Interviewer: What surface does this 90-residue minibinder cover on its target, the Lin1244/Lin1753-like N-terminal domain-containing protein from Polaribacter sp. SA4-10?

The target sequence is MNRKIKRLIKNFSGNGFLIYSFILTEIYRDKGYFLEWDNDADFDIFEALNISENLVNEVVNYSCLIGLFNQELWEEKNIITTKNIQEFWAKVAKIVKRKNQAVISDFLVKT

The starting binder is NDGLSPKELKASRKRAFKHYEKAYKKMVKLAKQIDASKDKEEFLDLLQEVLEAGQTAIAFRRFVGTGIDAVVRDIQKRITKRAKLVLGIN

Folding the sequences together gives this model.
């Protein structure tokens, strides 16, 4: 198991891991390389996992702190993503021979 | 259609479906292994693998063009419910 995931579980138990995994699923389902956090995001997680909005926000903040999500994009643009997520999505697009013409450059993780 | 010809788009969707199917089959296999796990550390390793396979399947399904991911979501829901019990969370 990834060391960052183990740290997340140590600090938030299984709720942290389930929140993280649910968010990854929504990233890949929706736009593929990011998730914009909106008013319905907390409701969707509460409905799926029965986890409070306050705990969800704590887990997202901690995930940014330890590098599971990009902190700058979260704090400044209210979006959840990271370099690994965007690299995986680019790999998937390449495998299926599709160009991603709807890429929002401001949401890309800078190296 | 991303600027692809109809033939190119059809080929892209067929490639996406093949990779979706591969990831889905891996998810099903791992879900059976997680159901049989008897030790918390093995369960946690399998949990990460099954969720990653499901996420991979969802990523490729996005390019299939039509259909729903309900089967993947049903497996994810079952595994999440089991994880709450095994990890002792409410």
């Amino acid at each position: 198991m990834n060391r960052k995931i183990k740290r997340l579980i140590k600090n938030f138990s299984g709720n942290g891991f389930l929140i993280y995994s649910f968010i990854l699923t929504e990233i890949y389902r929706d736009k593929g390389y990011f998730l914009e956090w909106d008013n319905d995001a907390d409701f969707d997680i509460f409905e799926a996992l029965n986890i409070s909005e306050n705990l969800v926000n704590e887990v997202v903040n901690y995930s940014c702190l330890i590098g599971l999500f990009n902190q700058e994009l979260w704090e400044e643009k209210n979006i959840i993503t990271t370099k690994n997520i965007q690299e995986f999505w680019a790999k998937v697009a390449k495998i299926v021979k599709r160009k991603n013409q709807a890429v929002i450059s401001d949401f890309l993780v800078k190296t | 259609n991303d600027g692809l010809s109809p033939k190119e788009l059809k080929a892209s969707r067929k490639r996406a479906f093949k990779h979706y199917e591969k990831a889905y089959k891996k998810m099903v296999k791992l879900a059976k292994q997680i159901d049989a796990s008897k030790d918390k550390e093995e369960f946690l390793d399998l949990l990460q693998e099954v969720l990653e396979a499901g996420q991979t399947a969802i990523a490729f399904r996005r390019f299939v063009g039509t259909g729903i991911d309900a089967v993947v979501r049903d497996i994810q829901k079952r595994i999440t419910k089991r994880a709450k019990l095994v990890l002792g969370i409410n």

Designer: It covers a largely helical face. One part runs from the target's Phe17 and Leu18 to Tyr28 and Arg29. Another presents the hydrophobic Phe88, Val92, Ile95 and Val96, followed by a loop carrying Lys97 and Arg98. Every structure and verdict here comes from computed predictions, with no affinity measured.

Interviewer: How does the binder fare with L47Y, in helix 2?

Designer: Predicted affinity is higher, so this becomes the parent sequence. Tyrosine rests against the target's Phe17, as leucine did, and may benefit from aromatic contact. The binder's Val72 and Gln76 also gain packing while Arg15 and Ile58 lose some, so the cause may not be local.

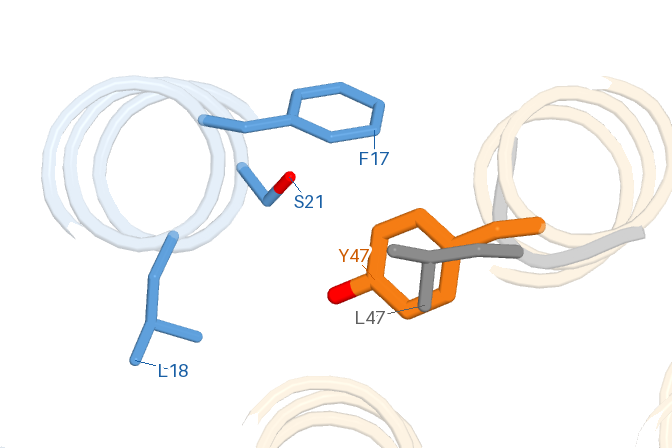
L47Y beside target Phe17, Leu18 and Ser21, with the old side chain gray, the new one orange and target residues blue. The close-ups each come from a single predicted structure, whose polar contacts are dashed; the text counts only contacts that most of the models share.

Interviewer: What about D2E, in the opening loop?

Designer: It scores level with the parent sequence, which stays. Glutamate keeps aspartate's charge and its hydrogen bond to the target's Gln101, but gives up contact with Arg98 at no evident cost.

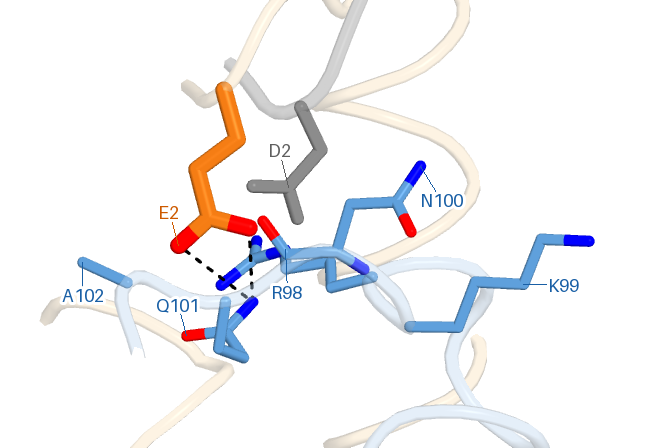
D2E beside target Arg98, Asn100 and Gln101.

Interviewer: And L4Q, in the same loop?

Designer: Predicted affinity is essentially unchanged, and the substitution is left behind. Leucine only grazes the target's Lys97 and Arg98, whereas glutamine hydrogen-bonds to the backbone of Lys97 and Lys99. Such loop bonds may do little more than replace bonds to water.

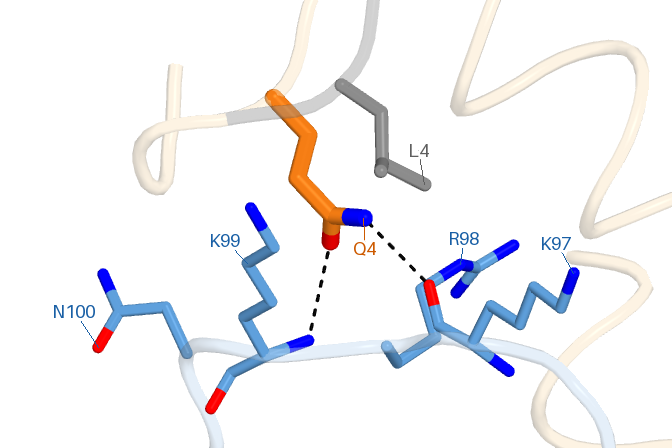
L4Q near target Lys97, Arg98 and Lys99.

Interviewer: What does L51P do in helix 2?

Designer: This candidate scores far below the parent sequence and is dropped. Leucine lies against the target's Phe17 and Ser21, while proline meets Leu24 instead, and helix 1 loses contacts with Val96 and Arg98. Proline cannot donate a backbone hydrogen bond, so it probably distorts this central helix.

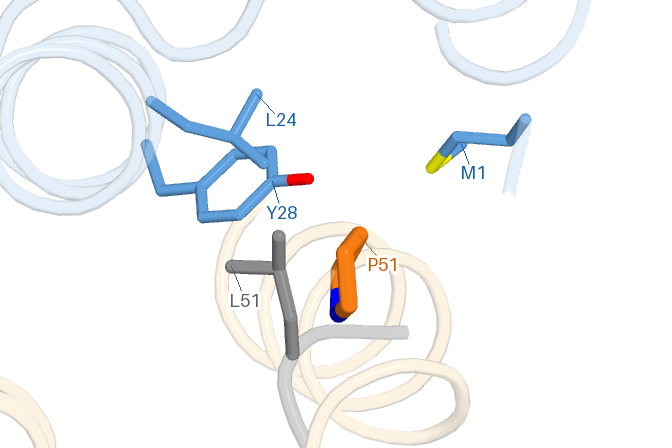
L51P with target Met1, Leu24 and Tyr28, the old binder overlaid on the new pose.

Interviewer: Suppose R62Y in helix 2 comes with Q76F in helix 3?

Designer: The pair underperforms in silico and is rejected. Tyrosine touches the target's Trp89 but loses arginine's hydrogen bonds to the backbone of Asp30 and Lys31. Phenylalanine cannot make glutamine's bonds to the target's Thr25 and Glu26, and the binder's Asp69 loses its salt bridge to Arg29. This patch seems to need polar partners, though either substitution could be responsible.

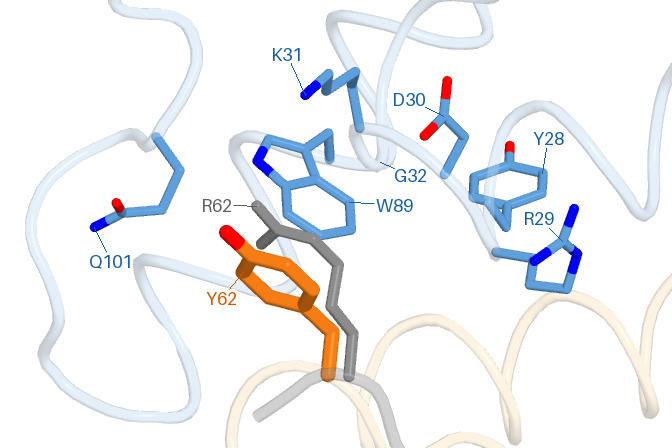
R62Y among target Arg29, Asp30, Lys31 and Trp89.

Interviewer: How about Q48E, in helix 2?

Designer: By the model, it is about as likely to bind, so nothing is carried forward. The similarly shaped glutamate still touches the target's Met1 and adds a hydrogen bond to the backbone of Asn2, perhaps too near the chain end to matter.

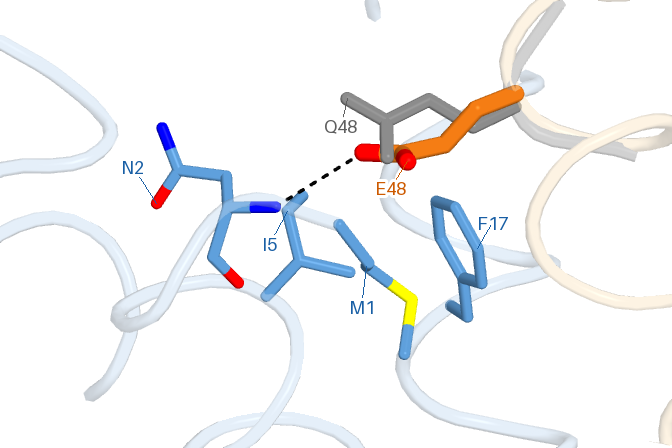
Q48E near target Met1 and Asn2.

Interviewer: And L9I?

Designer: The candidate ties with the parent sequence, which stands. Leucine only brushes the target's Arg98 and isoleucine makes no lasting contact, so there is little to lose.

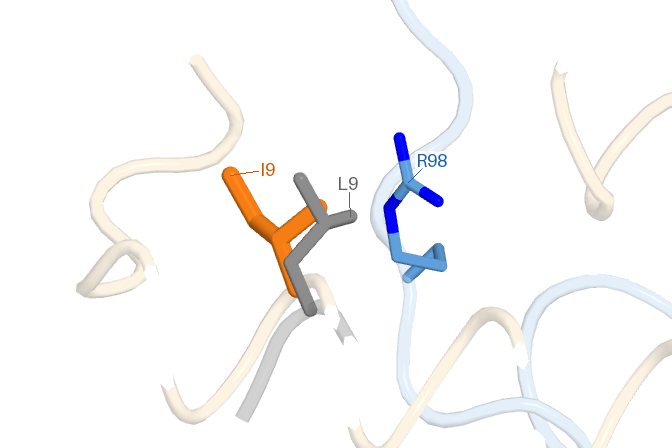
L9I with target Arg98.

Interviewer: What happens with I58V and I89Y together?

Designer: Predicted affinity holds steady, and neither is adopted. In helix 2, the smaller valine keeps the target's Thr25 and Tyr28 and adds Arg29. In the closing loop, tyrosine covers the target's Gly14, Asn15 and Leu18, as isoleucine does. Both sites appear to accept a change of size.

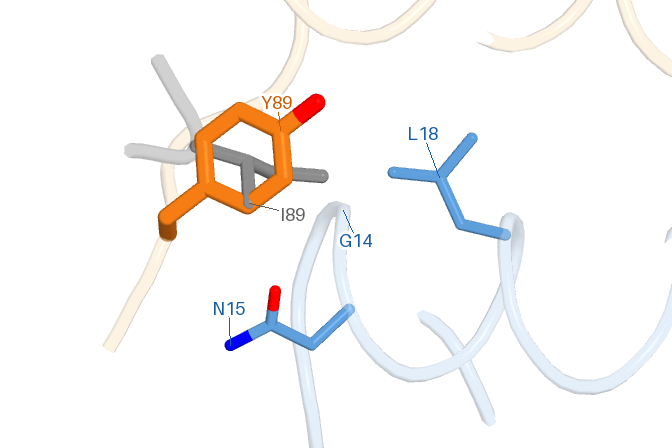
I89Y by target Gly14, Asn15 and Leu18, the old binder overlaid on the new pose.

Interviewer: What about R15F, A59W and Q76F?

Designer: That candidate is predicted to bind much more weakly and is discarded. In helix 2, alanine sits against the target's Phe88 and Val92, while tryptophan also reaches Tyr28, Gly32, Ile85 and Trp89, possibly crowding the site. Meanwhile, the phenylalanines forfeit Arg15's hydrogen bond to the target's Ile95 backbone and Gln76's bonds to Thr25 and Glu26. The blame cannot be divided, but extra contacts do not rescue the combination.

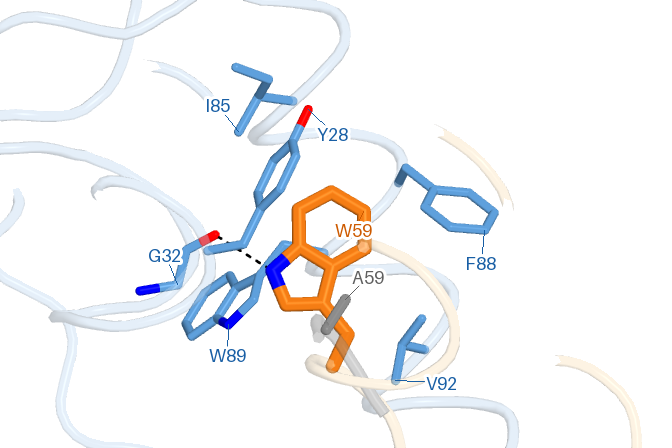
A59W among target Tyr28, Phe88, Trp89 and Val92.

Interviewer: And L4R with R62V?

Designer: Predicted affinity is far lower, so the parent sequence stays. The new arginine bonds to the backbone of the target's Val96 and Lys97, but the binder's Ser12 and Ala16 lose hold of Arg98 and Val96, respectively. Valine touches the target's Arg29 and Trp89 without the bonds to Asp30 and Lys31. Either disturbance might explain the fall.

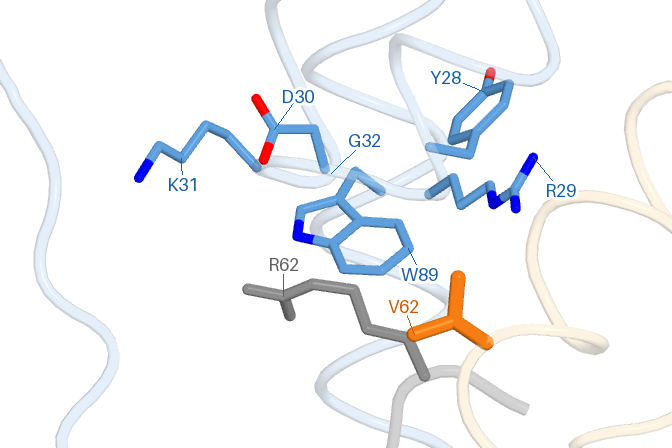
R62V near target Arg29, Asp30, Lys31 and Trp89.

Interviewer: What does A83E do in helix 3?

Designer: It performs about the same in silico and is set aside. Alanine hardly reaches the target's Leu18, while glutamate lies against Phe17 and Leu18 and bonds to the latter's backbone. Placing a charge by hydrophobic residues may offset those gains.

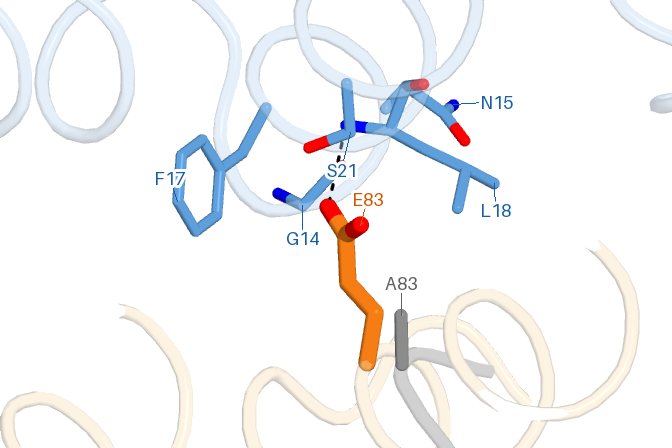
A83E beside target Phe17 and Leu18.

Interviewer: How do D2N, H19T and Y47E fare?

Designer: By the model, this candidate is much less likely to bind, and it goes no further. Asparagine loses the bond to the target's Gln101, threonine loses histidine's contact with Ile95, and glutamate brings a charge against Ile9 and Phe17. The binder shifts, and helix 1 loses contacts with Val96 and Arg98. No single cause can be isolated.

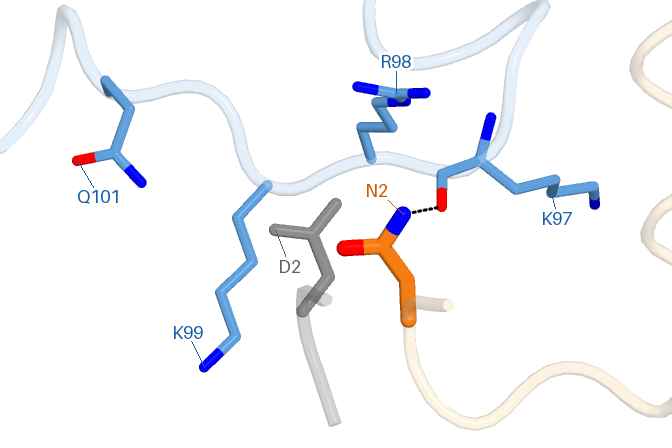
D2N near target Arg98 and Gln101.

Interviewer: What about L44W with I89T?

Designer: They score on a par with the parent sequence and are not kept. In helix 2, tryptophan extends leucine's contact with the target's Met1 to Ile9 and Phe17. Threonine releases the target's Gly14, Asn15 and Leu18. The effects may cancel, or both may be minor.

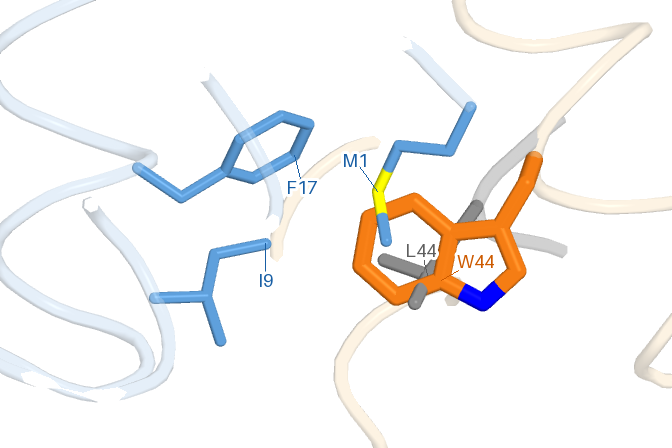
L44W with target Met1, Ile9 and Phe17.

Interviewer: And L9I, L44A and K84E?

Designer: Predicted affinity is about the same, leaving the parent sequence in place. Isoleucine, like leucine, only skims the target's Arg98, and alanine nearly lets go of Met1. Position 84 has no persistent contact before or after, which probably explains why reversing its charge is tolerated.

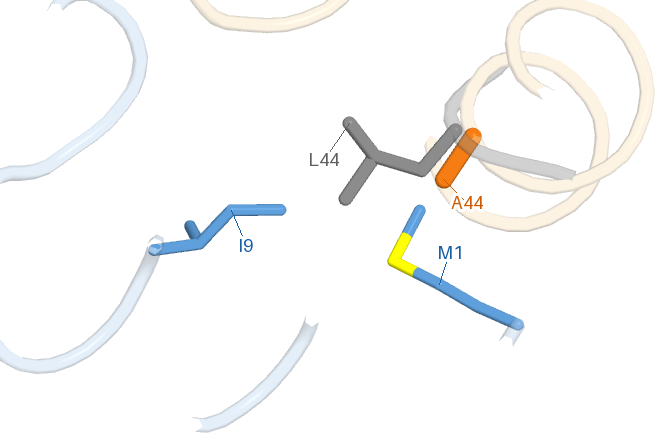
L44A near target Met1 and Ile9.

Interviewer: What comes of Q48E with R62K?

Designer: The candidate is predicted to bind about as tightly and is not taken up. Glutamate keeps the contact with the target's Met1. Lysine bonds to the backbone of Arg29 and Asp30 and touches Trp89, apparently an adequate stand-in for arginine's bonding.

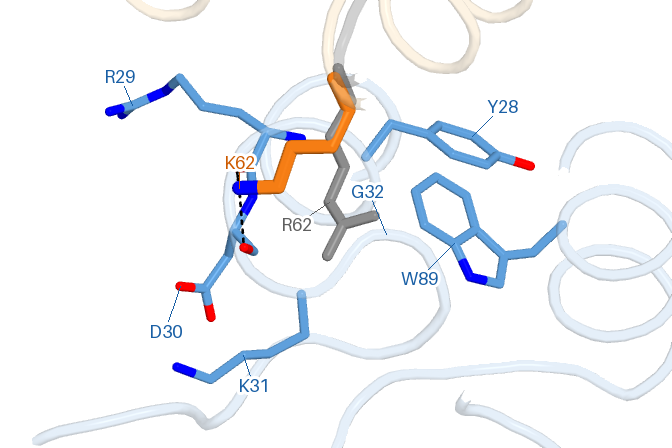
R62K beside target Arg29, Asp30 and Trp89.

Interviewer: How about Q55L with R62N?

Designer: This pair outperforms the parent sequence in silico and replaces it. In helix 2, leucine keeps glutamine's contacts with the target's Leu24 and Tyr28 and adds Thr25, plausibly suiting that largely nonpolar spot. Asparagine bonds to the backbone of Tyr28, Arg29 and Asp30 and touches Trp89. It preserves the kind of bonding that tyrosine and valine lose, although neither substitution can be credited alone.

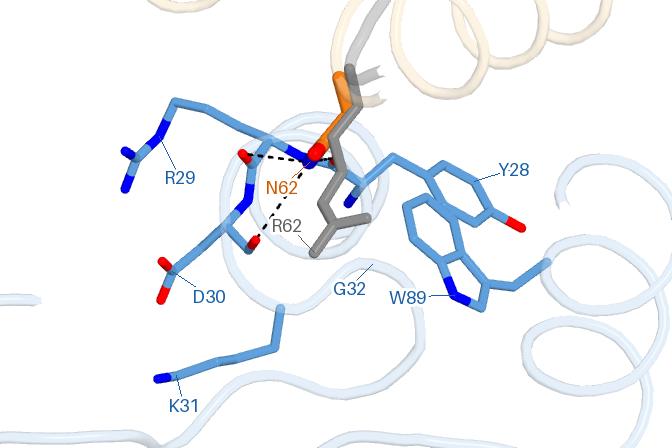
R62N with target Tyr28, Arg29, Asp30 and Trp89.

Interviewer: And L44K, Y47L and T80F?

Designer: Predicted affinity is higher, making this the new parent sequence. In helix 3, phenylalanine keeps threonine's contacts with the target's Leu18 and Leu49 and adds Phe22, a plausible hydrophobic gain. Lysine scarcely meets the target's Met1, but the binder's Asp45 and Gln48 gain bonds to the backbone of Met1 and Asn2. The restored leucine still touches Phe17, without the parent tyrosine's bond to Ser21. The credit belongs to the set.

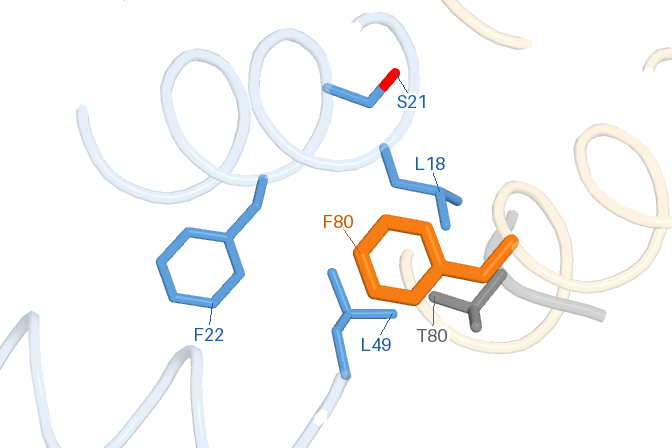
T80F among target Leu18, Phe22 and Leu49.

Interviewer: What does F60L do in helix 2?

Designer: It scores level with the parent sequence and is not retained. Phenylalanine spans the target's Val92, Ile95 and Val96, while leucine reaches only Val92. The contacts do not explain why that costs so little.

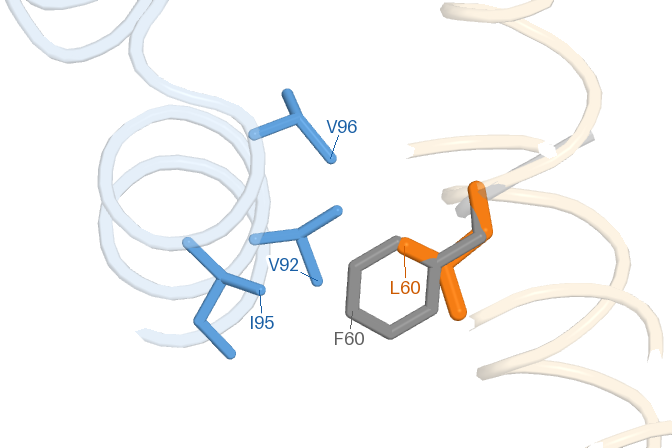
F60L beside target Val92, Ile95 and Val96.

Interviewer: Which design comes out best overall?

Designer: The one carrying L44K, Q55L, R62N and T80F, with position 47 back to leucine. It scores far above the start, and its interface is confidently predicted.

Its sequence is NDGLSPKELKASRKRAFKHYEKAYKKMVKLAKQIDASKDKEEFKDLLQEVLEAGLTAIAFRNFVGTGIDAVVRDIQKRIFKRAKLVLGIN

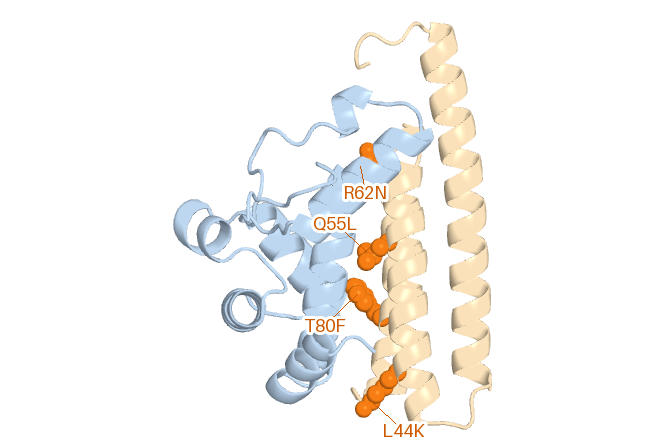
The final complex, target pale blue and binder pale orange, with side chains that differ from the start as orange spheres.

Interviewer: So what does this target want from a binder?

Designer: The predictions favor hydrophobic packing with well-placed polar partners. The binder's Leu51 and either leucine or tyrosine at 47 cover the target's Phe17. Leu55 meets Leu24 and Tyr28, and Phe80 meets Leu18, Phe22 and Leu49. The binder's small Ala59, Phe63 and either phenylalanine or leucine at 60 cover the patch around Val92.

On the polar side, they favor asparagine, arginine or lysine at 62, bonding to the target backbone around Asp30. The best design also keeps Gln76 against Thr25 and Glu26, Asp69 against Arg29, and Ser12, Arg15, Ala16 and His19 along the target's stretch from Ile95 to Arg98. Binder positions 9, 44, 84 and 89 appear tolerant.

The clearest thing to avoid is proline at 51. Tryptophan at 59, glutamate at 47 and the loss of hydrogen bonding at 62 or 76 also look unfavorable, though that evidence comes only from combined substitutions.